# Side-chain requirements of a minibinder against a SufBD core domain

An arginine on a β-strand, long, positively charged and rich in hydrogen-bond donors, was the most distinctive residue of the site examined here. It belonged to the target, a SUF system FeS cluster assembly SufBD core domain-containing protein from Eubacteriales. All structures and binding effects described here were computed, and none was measured.

Target sequence: MDTAQIGGIDDTKRYTKFVCGAGAEAVITERLMTDGDQKATSEMDIILDGEDSKGRVISRSVAKGNSSQLFYPRMTGNTKCFGHVQCDSIIMGSAKIRSIPEIAANSTEAQLIHEAAIGKIAGDQLLKLETLGLTEEEAEDRILKGFLA

Starting minibinder, 71 residues: SVLEIEYKNGTIFIFTGSKMPPLFYFEDKKGNIKLIYKGEINEFEEKDNLVKKIDKDKIKIFFKGKLIFEN

The predicted pose of the binder on its target:
């Protein structure tokens, strides 16, 4: 899959419901990129409903230009289970990203973890690549491809 | 967007975007790939998939209320 597939994200509304039953283990990875004036909303309900279920959600997103993203990760643990949502984002230009997490541990044996990091491309990383002969656009592209890979 | 769901029997890949049809593929543990859904261009504006996992490592994928894959 080439870089255009990763960057083919645009105006979208997505709802995903994922239910893990007894002994089920799943890893869900989402990659999202927006640019221009695009708007993207992603809602997820991850429900750990069976004993010893394990679910991990990894979301990596890049917002460029004047685009905006809204992410609603909801995780519910109804029994002995393990759940992990990790949301990592890069913001460029005048873009905006907002993550609104919800966690409901309906059992004392549910272990639910939500982590999020939102940042910008570090100026020293960019300068280092430019010193090696890359243009600013080429350096940014390299950093974003690595982040979304 | 690319959504990747890895479970015991393999991996589901879901590709969506404004200028392409939604494409869902299944790759089994041996690396065999099959197309399980191809939608219409611009179909992405509707709510995407509903994934429901049933006990014993089986997955069901519903899109627009319809069951499109079970394994």

In the starting model, this arginine, target R14, formed hydrogen bonds with binder S1 and T16. The binder's first strand paired with the target backbone at V27, T29 and R31, while binder K47 and V51 rested against target Y15 and K17, respectively. Each design was built on, and compared with, the best one so far, termed the reference.

## The fifth strand and nearby loops

When D55H and I59L were introduced into the starting binder, predicted binding declined. Binder D55, in a loop, had only grazed target G21 and A22, and I59, on the sixth strand, had made no consistent contact. The variant could not be placed reliably on the target. The sparse original contacts did not explain the decline, and neither substitution was kept.

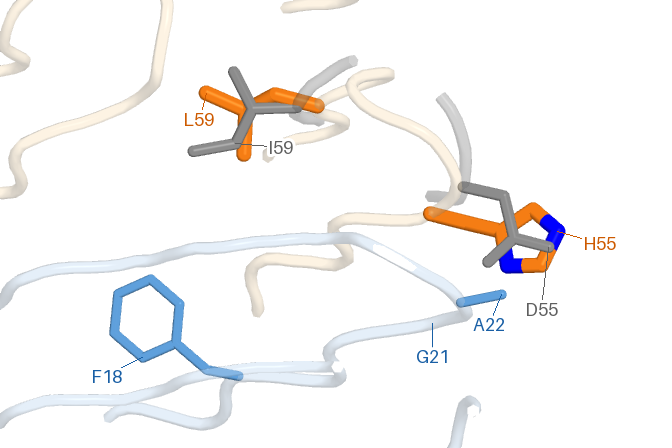
Binder substitutions D55H and I59L are shown with target F18, G21 and A22, with old side chains in gray, new ones in orange and target residues in blue. Throughout, dashed lines are the polar contacts of just the one model drawn; the text counts only contacts that most of the models share.

If G17F and K53V were made, binding was predicted to be far poorer. Binder G17 had lain in a loop at the fringe of target G8 and D10, and fifth-strand K53 had brushed target V19. No dependable binding geometry emerged afterwards. The loop may have needed glycine's flexibility, but the two effects could not be separated, and the starting design remained the reference.

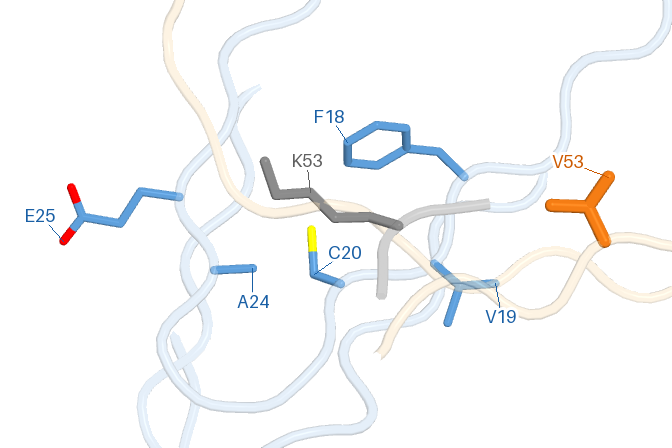
Binder K53V is overlaid on the earlier design's pose, beside target F18, V19 and C20.

## The surface around target R14

The S1W design was classified as strongly reducing predicted affinity. At the tip of the binder's first strand, serine had hydrogen-bonded to target R14 and nestled against L32. With tryptophan, the binder's placement became uncertain. The bulky indole probably fitted poorly where a small polar residue had sat, and it was not retained.

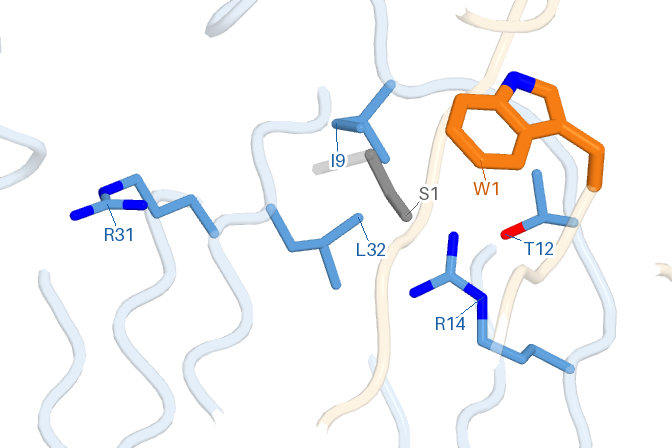
Binder S1W is superimposed on the earlier design's pose, near target R14, R31 and L32.

With T16H and F44A, the binder was predicted to hold the target more firmly. On its second strand, T16 had hydrogen-bonded to target R14, whereas histidine only skirted K13 and R14. In a binder loop, alanine gave up the faint contacts of F44 with target T12 and K13. The gains lay elsewhere: binder F13 and I33 met target M1, and binder E45 formed a backbone hydrogen bond with target Y15. The interface may have resettled, although neither substitution could be credited alone. Both entered the reference.

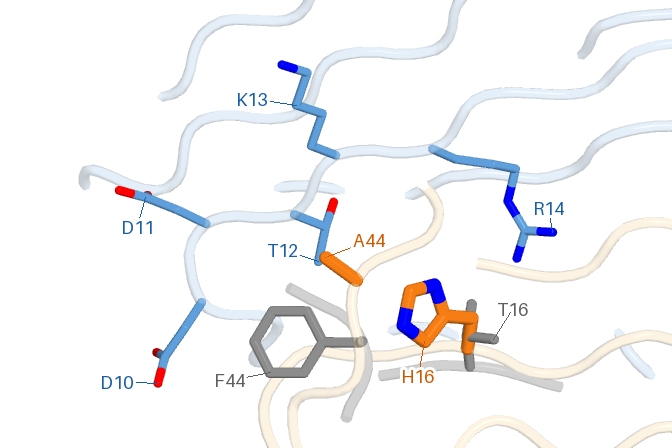
Binder T16H and F44A are shown with target T12, K13 and R14.

As long as S1I was included, the binder was expected to fall far short of this new reference. Isoleucine lay against target R14 and L32 but lacked serine's hydrogen bond to the arginine, and the recently gained contacts with target M1 and Y15 disappeared. Nonpolar packing apparently could not replace the polar interaction, so serine stayed.

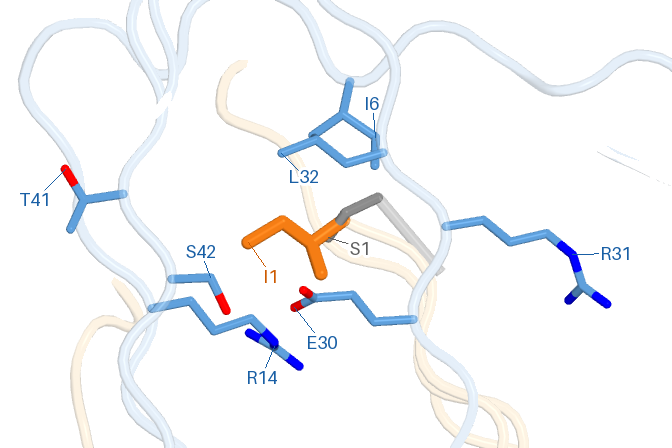
Binder S1I is shown among target R14, E30, R31 and L32.

The next design modeled L3W, which appeared to impair binding. On the binder's first strand, leucine had contacted target I28 and E30, and tryptophan additionally reached target T16 and M44. Despite some gains elsewhere, binder I5 lost its packing against target F18, and binder E45 its backbone bond to target Y15. The large ring may have won its contacts at the expense of others, and it was set aside.

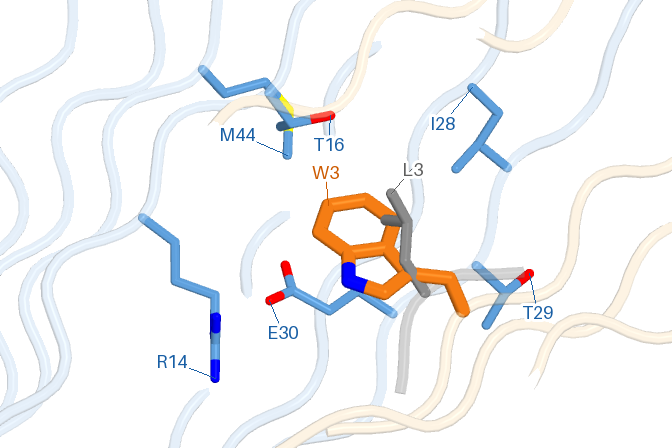
Binder L3W is shown with target T16, I28, E30 and M44.

## The paired strands and their flanking loops

When L3D and I54Y were introduced into the reference, computed binding declined sharply. Binder L3 had rested on target I28 and E30. Binder I54, on the fifth strand, had packed against target F18 and A24 while bonding through its backbone to V19 and G21. The variant yielded no trustworthy arrangement. Aspartate may have been repelled by target E30, or tyrosine may have crowded the strand pairing; neither was carried forward.

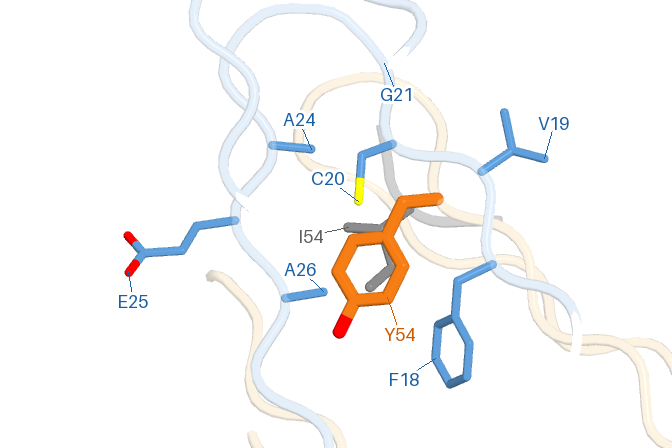
Binder I54Y is shown with target F18, V19, G21 and A24.

If S18F was made, binding was expected to be poorer. This binder loop serine had lightly touched target D10 and D11, whereas phenylalanine pressed against D10, T12 and Q38. Around target Y15, backbone bonds from binder D48 and L50 replaced that from E45, and the packing of binder K47 was lost. An aromatic ring plausibly suited the acidic target loop poorly, and the reference was unchanged.

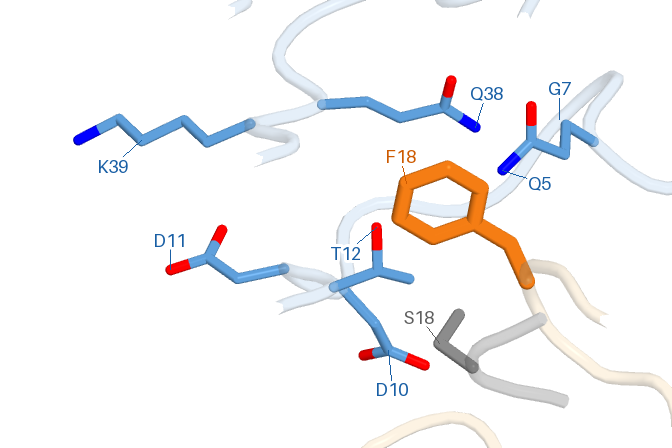
Binder S18F is shown with target D10, D11, T12 and Q38.

S18K, at the same position, was classed as affinity-reducing in the prediction. Although its charge complemented target D10 and D11, lysine remained as peripheral as serine and formed no salt bridge. Binder E45 again lost its backbone bond to target Y15. Both replacements suggested that this loop accommodated a small residue best, and serine was retained.

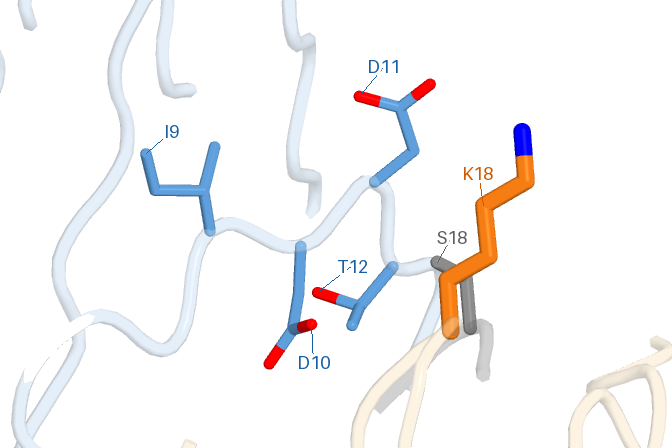
Binder S18K is shown beside target D10 and D11.

With S1E, the modeled binder held the target less firmly. Glutamate contacted target R14, E30 and L32, but lost serine's hydrogen bond and brought its negative charge close to E30. Binder H16 gained a hydrogen bond to target R14, while packing against target M1 was lost. Repulsion may have contributed, although the feature shared with tryptophan and isoleucine was a larger side chain without serine's hydroxyl. The substitution was dropped.

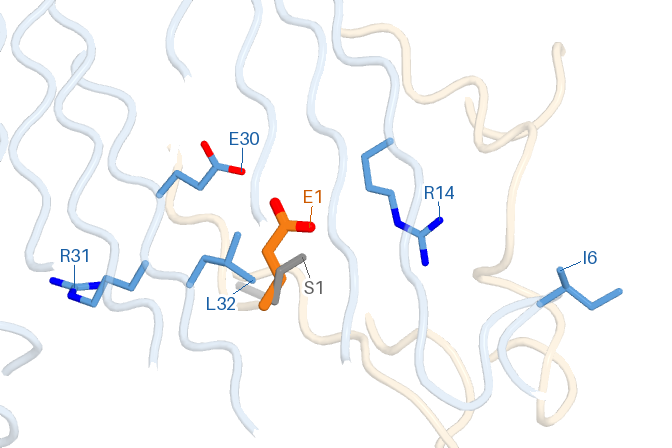
Binder S1E is shown with target R14, E30 and L32.

## The target strand from Y15 to V19

As long as it carried K47F, the binder was predicted to underperform the reference by a wide margin. This binder loop lysine had lain against target Y15 and formed a salt bridge with E43, despite the nearby positive charge of target R74. Phenylalanine left the complex without a well-defined arrangement. Lysine, which was kept, probably supplied a combination of flexible packing and charge pairing that the ring could not.

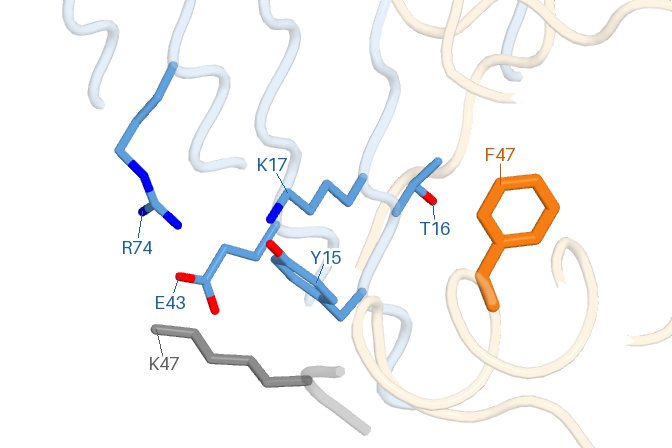
Binder K47F is overlaid on the earlier design's pose, with target Y15, E43 and R74.

The substitution modeled next was K52I, and it appeared to enhance binding. This fifth-strand position kept its backbone bonds to target K17 and V19 and its packing against F18, but no longer touched target T16. Binder L50 took up that contact and a backbone bond to target Y15, which binder E45 relinquished. Binder K56 also reached target G23, while binder L3 left target I28. Being β-branched and nonpolar, isoleucine plausibly favored the strand conformation and suited the neighboring aromatic ring. This design became the reference.

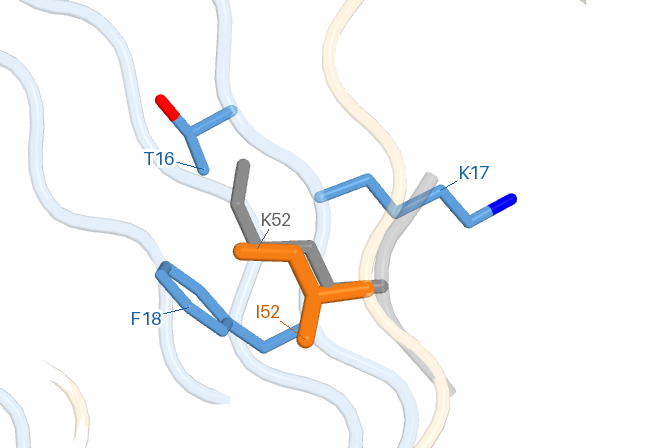
Binder K52I is shown with target T16, K17 and F18.

When A44F restored the binder's original loop phenylalanine, predicted binding held about steady. Unlike alanine, which had no lasting contact, it packed against target R14 and made a backbone bond to Y15. Binder D48 gained a salt bridge with target K17, but binder L50 lost its bond to target Y15. These changes may have offset one another, and alanine remained in the reference.

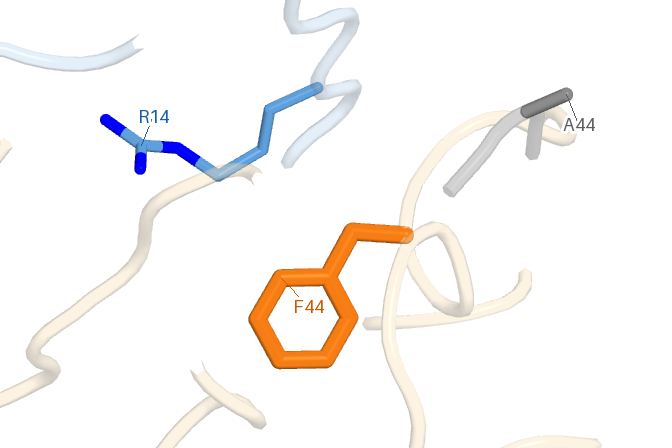
Binder A44F is shown beside target R14, with the old binder laid onto the new pose.

## Side chains along the binder's strands

If V2F was made, modeled binding was likely to be poorer. The first-strand backbone bond to target R31 persisted, and phenylalanine added packing against that residue. Binder F15 and K53 also gained contacts with target I6 and V19, respectively. These additions did not account for the decline, and valine was retained.

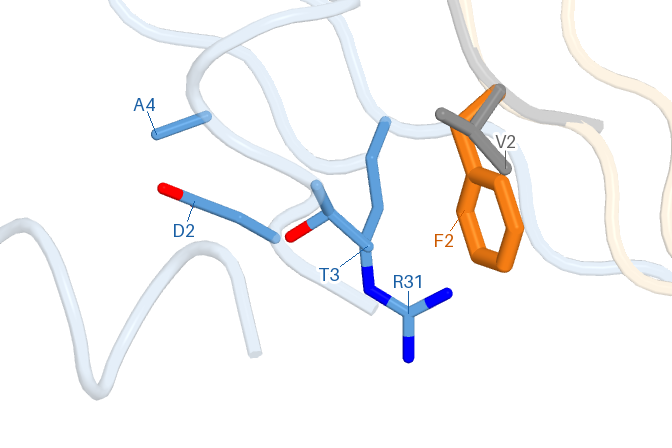
Binder V2F is shown with target D2, T3, A4 and R31.

The F63V design was classified as enhancing predicted affinity. Neither residue at this sixth-strand binder position made sustained contact with the target. Elsewhere, binder K53 settled against target V19, binder L50 lost its backbone bond to target Y15, and binder K47 approached the like charge of target R74. The contacts offered no clear explanation, though an indirect effect through the binder's fold was possible. F63V was carried forward.

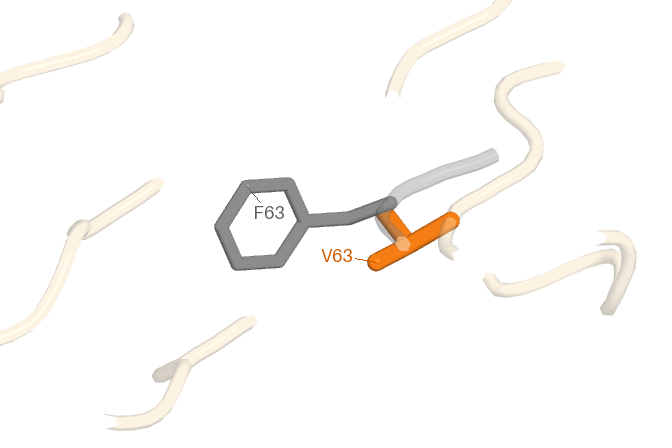
Binder F63V is shown with no target residue close enough to be drawn.

With V51Y, the binder was expected to grip the target less firmly. On the fifth strand, valine had rested against target K17. Tyrosine extended to target V19 as well, but binder V2 and F15 lost their respective contacts with target I6 and M1. The larger ring may have shifted the binder or supported the strand less well, so valine stayed.

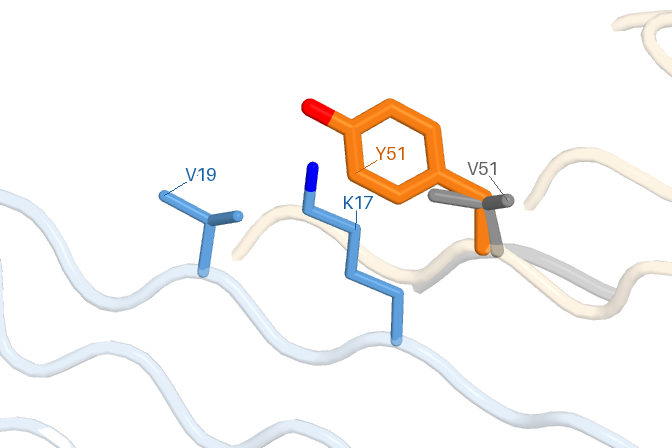
Binder V51Y is shown with target K17 and V19, with the old binder laid onto the new pose.

## The interface as a whole

The best design combined T16H, F44A, K52I and F63V. Its predicted binding was far better than that of the starting design, and its interface was modeled with confidence.

Final sequence: SVLEIEYKNGTIFIFHGSKMPPLFYFEDKKGNIKLIYKGEINEAEEKDNLVIKIDKDKIKIFVKGKLIFEN

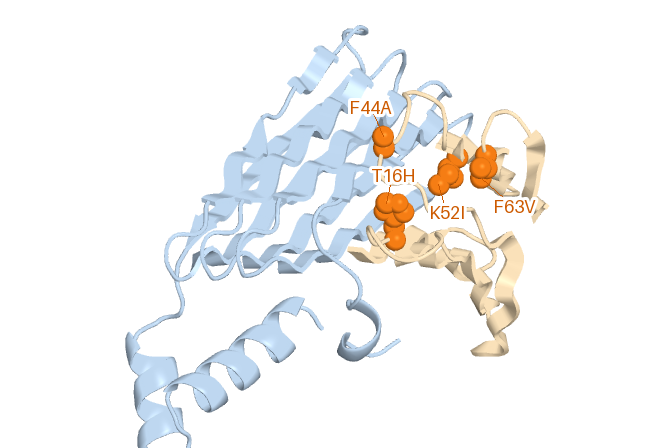
The final complex is shown with the target in pale blue, the binder in pale orange and the side chains that differ from the start as orange spheres.

The predictions favored a binder that paired with two target strands. Binder V2, E4 and E6 bonded to the backbone of target R31, T29 and V27, with E4 adding a salt bridge to R31. Binder L50, I52 and I54 followed target K17, V19 and G21. Moderately sized aliphatic side chains suited binder positions 2, 3, 51 and 52, and binder I5 and I52 both packed against target F18.

Around these strands, the models preferred a small hydrogen-bonding serine at binder position 1 for target R14, lysine at position 47 beside target Y15, and serine at position 18 near the acidic target loop. They also favored valine at position 63 and the H16 and A44 pair, for less evident reasons. They disfavored aromatic residues at binder positions 1, 2, 3, 18, 47 and 51, even where these enlarged the local contact, as well as the seemingly complementary charges of glutamate at position 1 and lysine at position 18.